We start with a nanobody lying against a helical face of its target, a MarR family transcriptional regulator from Actinomycetes. Every structure and binding outcome we will discuss is a computer prediction, not a laboratory measurement.

Here is the target: MNGDAPTSLAVRLRQAEAAIRGRLLPVLVEHGLSMEHWRIVAVVDDHPGIGMSSVAAAAVVPAATLTRHMDKLVELGLVVRHVDPADRRRVVVALSPRGRDLAALLRAEERLAAHPAALEVTGADTHLQVTG

And here is the starting nanobody: QVQLQESGGGLVQAGGSLRLSCAASGSIFNIRVMGWYRQAPGKLRELVAAITTSGTTYYADSVKGRFTISRDNAKNTVYLQMNSLKAEDTAVYYCNAYSRYGRDVSFYWGQGTQVTVSS

The predicted pose of the binder on its target:
């Protein structure tokens, strides 16, 4: 929370979502992704080997669209699917190395979007560098 | 450093058209996405349209079918063609450039250009 306690939680959540959308969408557009794709990637990053049946609820995406979204993430080389060795009917997912790199970038931008300063106004305060 | 030069704003009647331009100069090699945000008084700034160097586009739902973004890669210039303008399109429009070199990310902003749609 940003310390402005009089504003309702509902309003603050919409403001935070708008800030996150404003910062993440250009990065997502570069990679052909939506905010729903990002939520799926983030969940898989947090839970490598998660079963497909669990992803929709965890990522807060409609179950009816999950397979289509996951197919695109696999097509883009960000997620790998394979059959669970312990249960051949179970499909599990994990991020590829490229998917992990993208997730790291998006998480860094997401953290900056949540900062109370006007991060989108100045590039100098929002620079992220990886050594070497 | 990237500098963004906007032009094309102004006053137009509802139903009319405007075309915004934004030229990027400076350290432009690493620009990945350019686009347009808008902010009306009392409202949050929103991404209106964006285009990648390969030509992939994004549009906010509120402008789909009426606005078209395009890019001249040789000039590092993007254009926003705004047709069938409505009063709710009145806002300051900001050009934005997203630059990425490895994991080094920068966002650059224009000064903004006013678009006013009158009844």
């Amino acid at each position: 929370m940003n310390g402005d306690a009089p504003t309702s939680l509902a309003v603050r959540l919409r403001q935070a979502e708008a800030a996150i959308r404003g910062r993440l969408l250009p990065v997502l557009v570069e990679h052909g992704l939506s905010m729903e794709h990002w939520r799926i990637v983030a969940v898989v990053d947090d839970h490598p080997g998660i079963g497909m049946s669990s992803v929709a609820a965890a990522a807060v995406v409609p179950a009816a669209t999950l397979t289509r979204h996951m197919d695109k993430l696999v097509e883009l080389g960000l997620v790998v699917r394979h059959v669970d060795p312990a249960d051949r009917r179970r499909v599990v997912v994990a991020l590829s190395p490229r998917g992990r790199d993208l997730a790291a970038l998006l998480r860094a931008e997401e953290r900056l979007a949540a900062h109370p300063a006007a991060l989108e106004v100045t590039g100098a305060d929002t620079h992220l560098q990886v050594t070497g | 450093q990237v500098q963004l030069q906007e032009s094309g704003g102004g006053l137009v009647q509802a139903g009319g058209s405007l075309r915004l331009s934004c030229a990027a100069s400076g350290s432009i090699f690493n620009i990945r996405v350019m686009g347009w945000y808008r902010q009306a008084p009392g409202k949050l700034r929103e991404l209106v349209a964006a285009i990648t160097t390969s030509g992939t586009t994004y549009y906010a739902d509120s402008v789909k079918g009426r606005f078209t973004i395009s890019r001249d890669n040789a000039k590092n210039t993007v254009y926003l063609q705004m047709n069938s303008l409505k009063a709710e399109d009145t806002a300051v429009y900001y050009c934005n450039a997203y630059s990425r070199y490895g994991r080094d990310v920068s966002f650059y902003w224009g000064q903004g250009t006013q678009v006013t749609v009158s009844s």

Numbering runs sequentially along each chain, not by an antibody scheme. The nanobody's binding loops, the CDRs, gather around target Pro26, Val27, Val29 and Glu30, and CDR3 also reaches target Asp101 and Glu109. The framework joins in: its Tyr37 hydrogen-bonds to the backbone of target Gly22, while its Leu44 and Leu47 rest against the helical surface. This is our baseline until a variant does better.

## Variant 1: position 100

We begin in CDR3, with lysine in place of Arg100. Predicted binding is sharply reduced. The arginine forms a salt bridge with target Glu30, and with lysine the nanobody has no reliable placement. Both are positive, so arginine's reach or its broad hydrogen-bonding tip may matter.

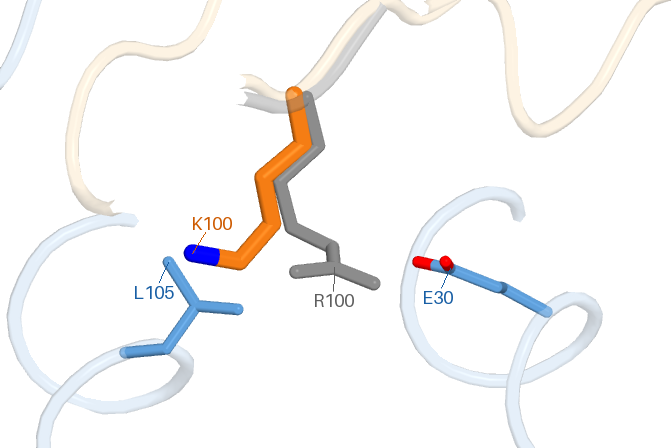
Lysine (orange) in place of Arg100 (gray), overlaid on the baseline pose, with target Glu30 and Leu105 in blue. These views use one predicted model apiece and draw its polar contacts as dashes; the discussion ignores those that don't recur across predictions.

## Variant 2: position 108

Next comes phenylalanine in place of Tyr108, which is predicted to impair binding severely. This CDR3 tyrosine only grazes target His127, yet removing its hydroxyl leaves the pose uncertain. The contacts don't explain so large an effect.

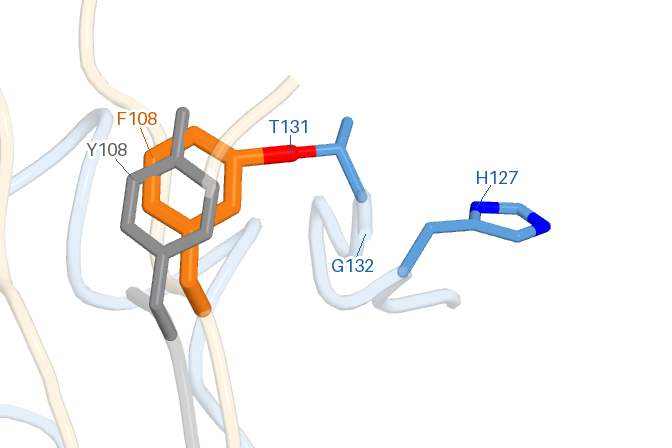
Phenylalanine in place of Tyr108, with target His127, Thr131 and Gly132.

## Variant 3: positions 98 and 104

Now take two CDR3 swaps, arginine in place of Tyr98 and valine in place of Asp104. The pair badly underperforms in silico. Tyr98 lies against target Pro26, Val27 and Glu30 and hydrogen-bonds to that glutamate, whereas Asp104 has no lasting partner. No dependable pose remains. Losing the tyrosine is the likelier cause, though we cannot separate the swaps.

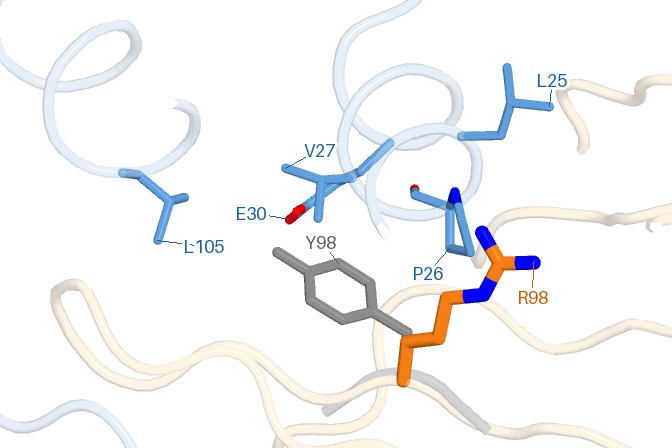
Arginine in place of Tyr98, overlaid on the baseline pose, with target Pro26, Val27 and Glu30.

## Variant 4: positions 32 and 105

Tyrosine in place of Arg32, together with serine in place of Val105, is predicted to be strongly deleterious. In the baseline, CDR1's Arg32 leans on target Glu30 and CDR3's Val105 on target Glu109. The variant finds no clear seat, and either swap could be responsible.

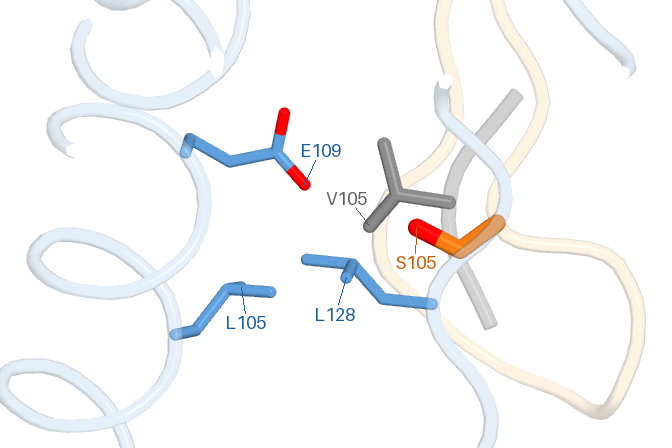
Serine in place of Val105, overlaid on the baseline pose, with target Leu105 and Glu109.

## Variant 5: positions 58 and 98

With aspartate in place of Tyr58 and threonine in place of Tyr98, predicted binding is greatly reduced. We remove the CDR2 ring covering target Val29 and the CDR3 ring beside target Pro26, and the placement becomes unreliable. Smaller, polar side chains may cover this surface poorly.

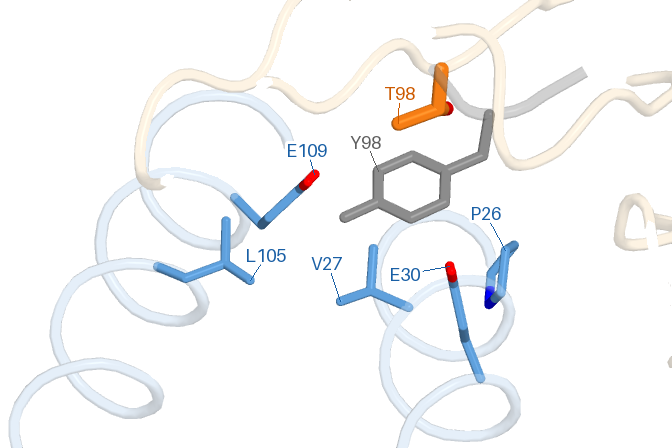
Threonine in place of Tyr98, with target Pro26, Val27 and Glu30.

## Variant 6: position 58

What about phenylalanine in place of Tyr58? It is predicted to weaken binding greatly. A ring is still available for target Val29, yet no convincing pose emerges. That suggests a role for the hydroxyl, which the baseline's contacts don't reveal.

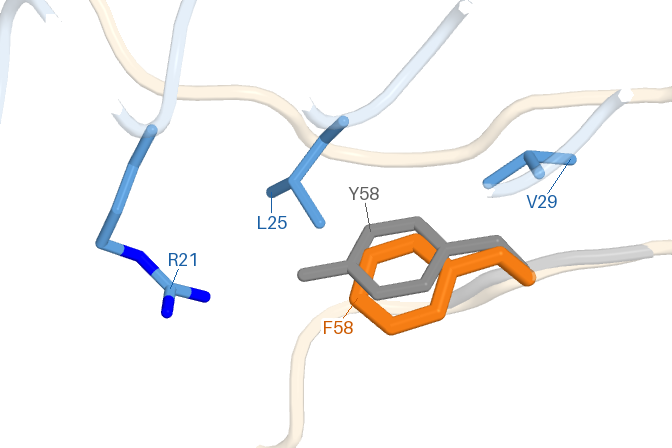
Phenylalanine in place of Tyr58, overlaid on the baseline pose, with target Arg21, Leu25 and Val29.

## Variant 7: positions 103 and 104

Here CDR3 has tryptophan in place of Arg103 and leucine in place of Asp104. This variant underperforms in silico. Two charged residues turn hydrophobic, and the pose is uncertain. Losing Arg103's salt bridge to target Asp101 is a plausible reason, although Asp104 could matter without steadily touching the target.

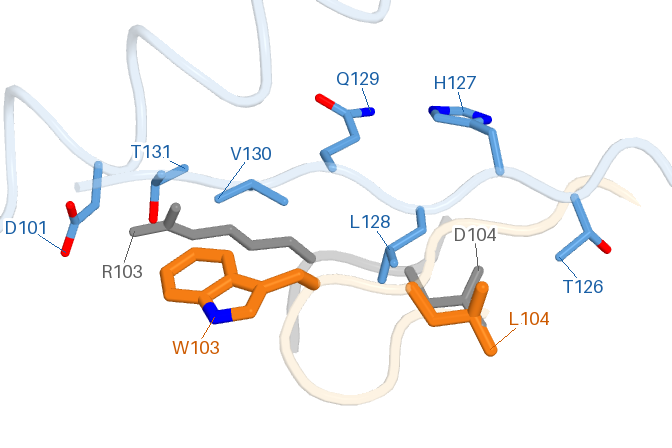
Tryptophan and leucine in place of Arg103 and Asp104, with target Asp101 and Thr126 through Thr131.

## Variant 8: position 32

In CDR1, lysine in place of Arg32 is predicted to strengthen binding. Lysine keeps the contact with target Glu30, while the pose shifts and the nanobody's Val33 gains contact with target Val29. Perhaps a slimmer positive side chain lets the loop settle better. This becomes our baseline.

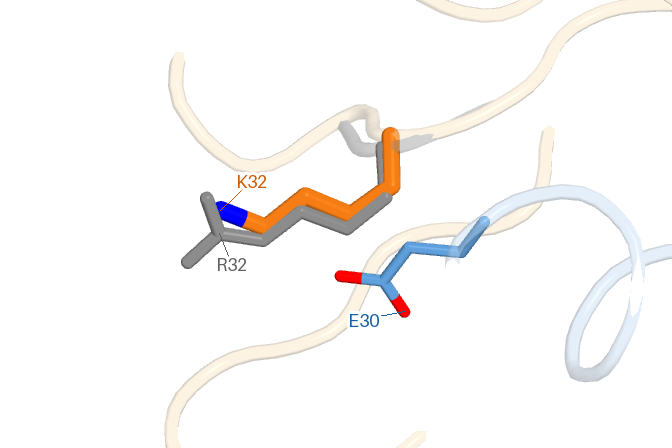
Lysine in place of Arg32, with target Glu30.

## Variant 9: positions 28 and 105

Threonine in place of Ile28, with arginine in place of Val105, is predicted to impair binding severely. Ile28, in CDR1, has no regular target contact, and Val105 touches target Glu109. You might expect arginine to pair with that glutamate, but no trustworthy pose appears, and neither swap can be singled out.

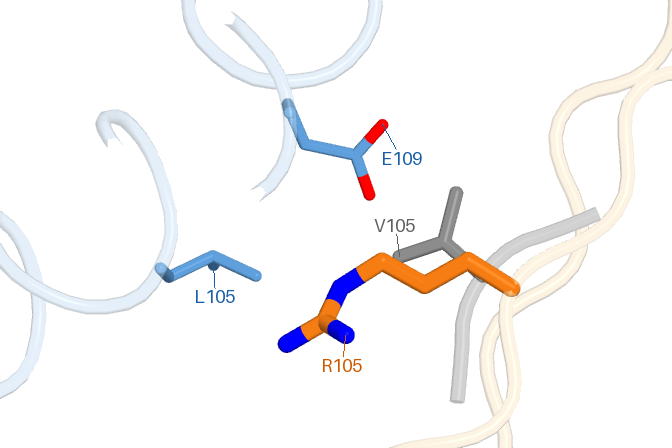
Arginine in place of Val105, with target Leu105 and Glu109.

## Variant 10: position 52

Over in CDR2, asparagine in place of Thr52 outperforms the baseline in silico. Threonine simply rests against target Val29. Asparagine keeps that contact and adds hydrogen bonds to the backbone of target Val29 and Glu30, probably because its amide reaches carbonyl oxygens exposed near the helix end. We carry it forward with Lys32.

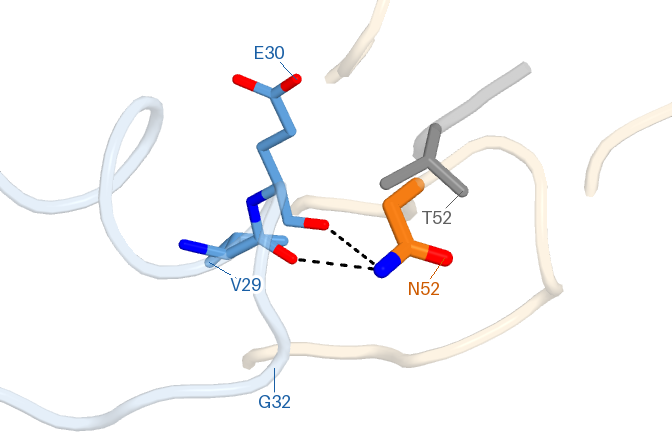
Asparagine in place of Thr52, with target Val29, Glu30 and Gly32.

## Variant 11: position 98

With leucine in place of Tyr98, predicted binding is reduced. Leucine still meets target Pro26 and Val27, but loses both the contact and the hydrogen bond with Glu30. The pose shifts, and the nanobody's Arg103 loses its salt bridge to target Asp101. Hydrophobic contact alone seems insufficient here.

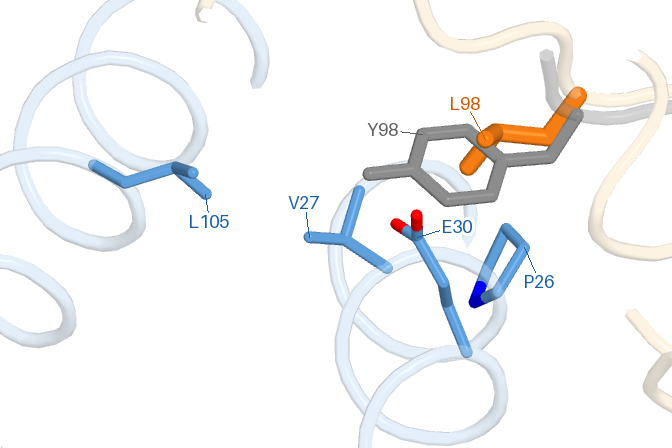
Leucine in place of Tyr98, with target Pro26, Val27 and Glu30.

## Variant 12: positions 100 and 105

Now we combine lysine in place of Arg100 with asparagine in place of Val105. Together they are predicted to be highly deleterious. The original residues engage target Glu30 and Glu109, respectively, and the variant cannot be placed reliably. This lysine did poorly alone earlier, so we learn little about the asparagine.

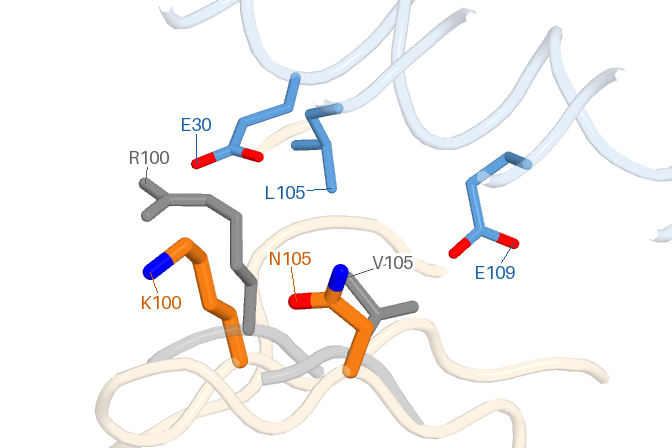
Lysine and asparagine in place of Arg100 and Val105, overlaid on the baseline pose, with target Glu30, Leu105 and Glu109.

## Variant 13: positions 29 and 56

With alanine in place of Phe29 and isoleucine in place of Thr56, predicted binding is improved. The CDR1 position makes no steady contact before or after. In CDR2, threonine only brushes target Val29 and Gly32, whereas isoleucine sits against Gly32. The nanobody's Val105 also picks up target Leu105. A larger nonpolar side chain may suit the exposed glycine, but the credit belongs to the pair, and both join the baseline.

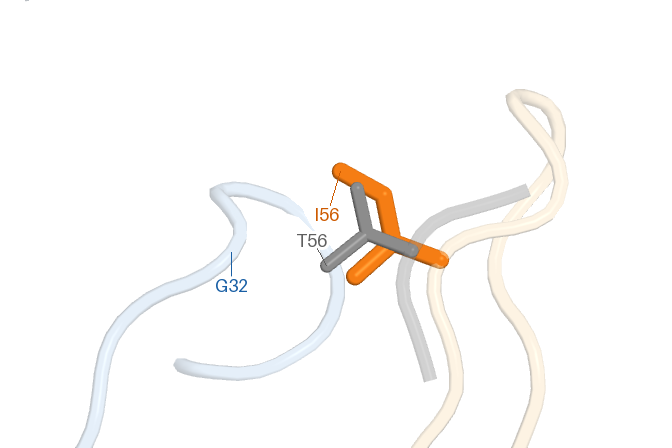
Isoleucine in place of Thr56, with target Gly32.

## Variant 14: position 52

Aspartate in place of Asn52 is predicted to weaken binding. The shape is similar, but a charged carboxylate cannot donate hydrogen bonds, which probably explains losing those to the backbone of target Val29 and Glu30. Elsewhere, the nanobody's Ile56, Arg100 and Val105 lose their close fit against target Gly32, Glu30 and Leu105, respectively.

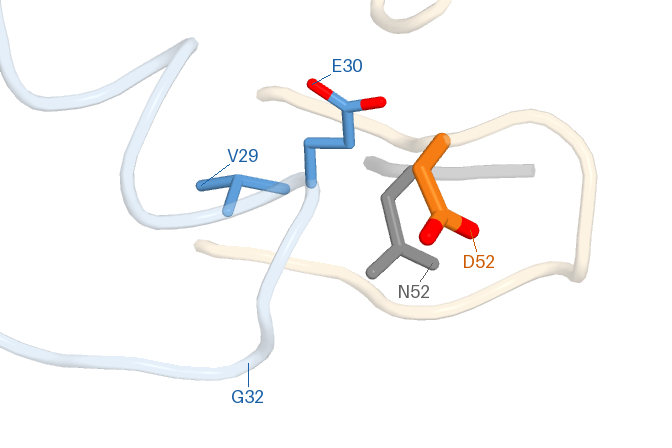
Aspartate in place of Asn52, with target Val29, Glu30 and Gly32.

## Variant 15: position 32

Tyrosine in place of Lys32 underperforms in silico by a wide margin. Lysine lies against target Glu30, and with tyrosine the pose is unresolved. This site appears to prefer a flexible, positive side chain to a neutral ring.

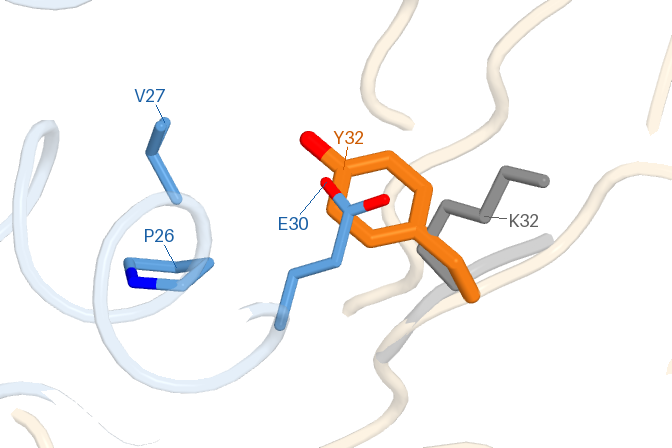
Tyrosine in place of Lys32, overlaid on the baseline pose, with target Pro26, Val27 and Glu30.

## Variant 16: position 52

Threonine in place of Asn52, restoring the starting residue, is predicted to impair binding. Contact with target Val29 survives, but the backbone hydrogen bonds go. The nanobody's Ile56 and Val105 also slip from target Gly32 and Leu105, suggesting that asparagine steadies the wider interface.

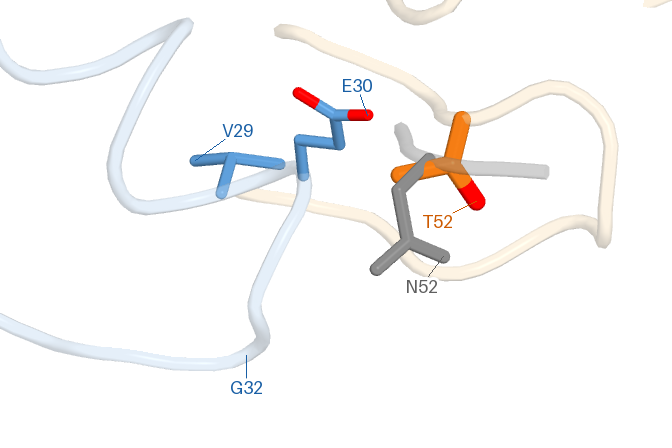
Threonine in place of Asn52, with target Val29, Glu30 and Gly32.

## What this target wants

The best design is variant 13, carrying Ala29, Lys32, Asn52 and Ile56. Its predicted binding is greatly improved over the start, and its interface is modelled with confidence.

Here is its sequence: QVQLQESGGGLVQAGGSLRLSCAASGSIANIKVMGWYRQAPGKLRELVAAINTSGITYYADSVKGRFTISRDNAKNTVYLQMNSLKAEDTAVYYCNAYSRYGRDVSFYWGQGTQVTVSS

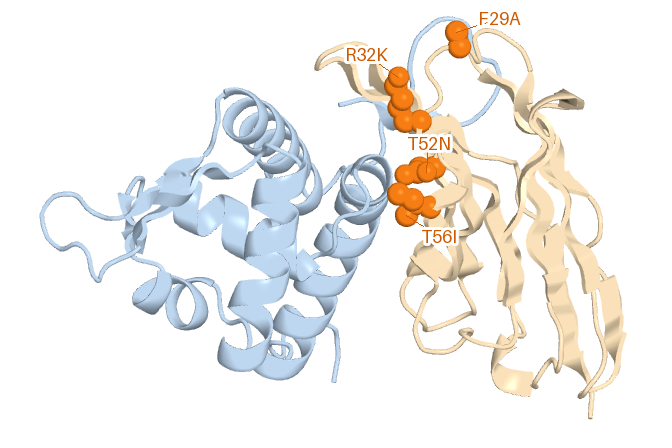
The final complex, with the target pale blue, the nanobody pale orange and the changed side chains as orange spheres.

So what do the predictions favor? First, surround target Glu30, with lysine at binder position 32, tyrosine at 98 and arginine at 100. Second, offer the target backbone at Val29 and Glu30 an amide, through binder Asn52. Third, cover the nonpolar stretch from target Leu25 to Val29 with binder Val33, Leu47, Tyr58, Tyr98 and Phe107. In the final model, Tyr58 also hydrogen-bonds to target Arg21, a possible reason its hydroxyl matters.

Around that core, the favored design keeps its Tyr37 and Leu44 framework contacts, Ile56 against target Gly32, Arg103 paired with target Asp101, and Val105 against target Leu105 and Glu109, though none of these is tested alone.

The predictions argue against tyrosine at binder position 32, aspartate or threonine at 52, and leucine at 98. And be wary of swaps that look conservative: lysine at 100, or phenylalanine at 58 or 108, each carries a large predicted cost.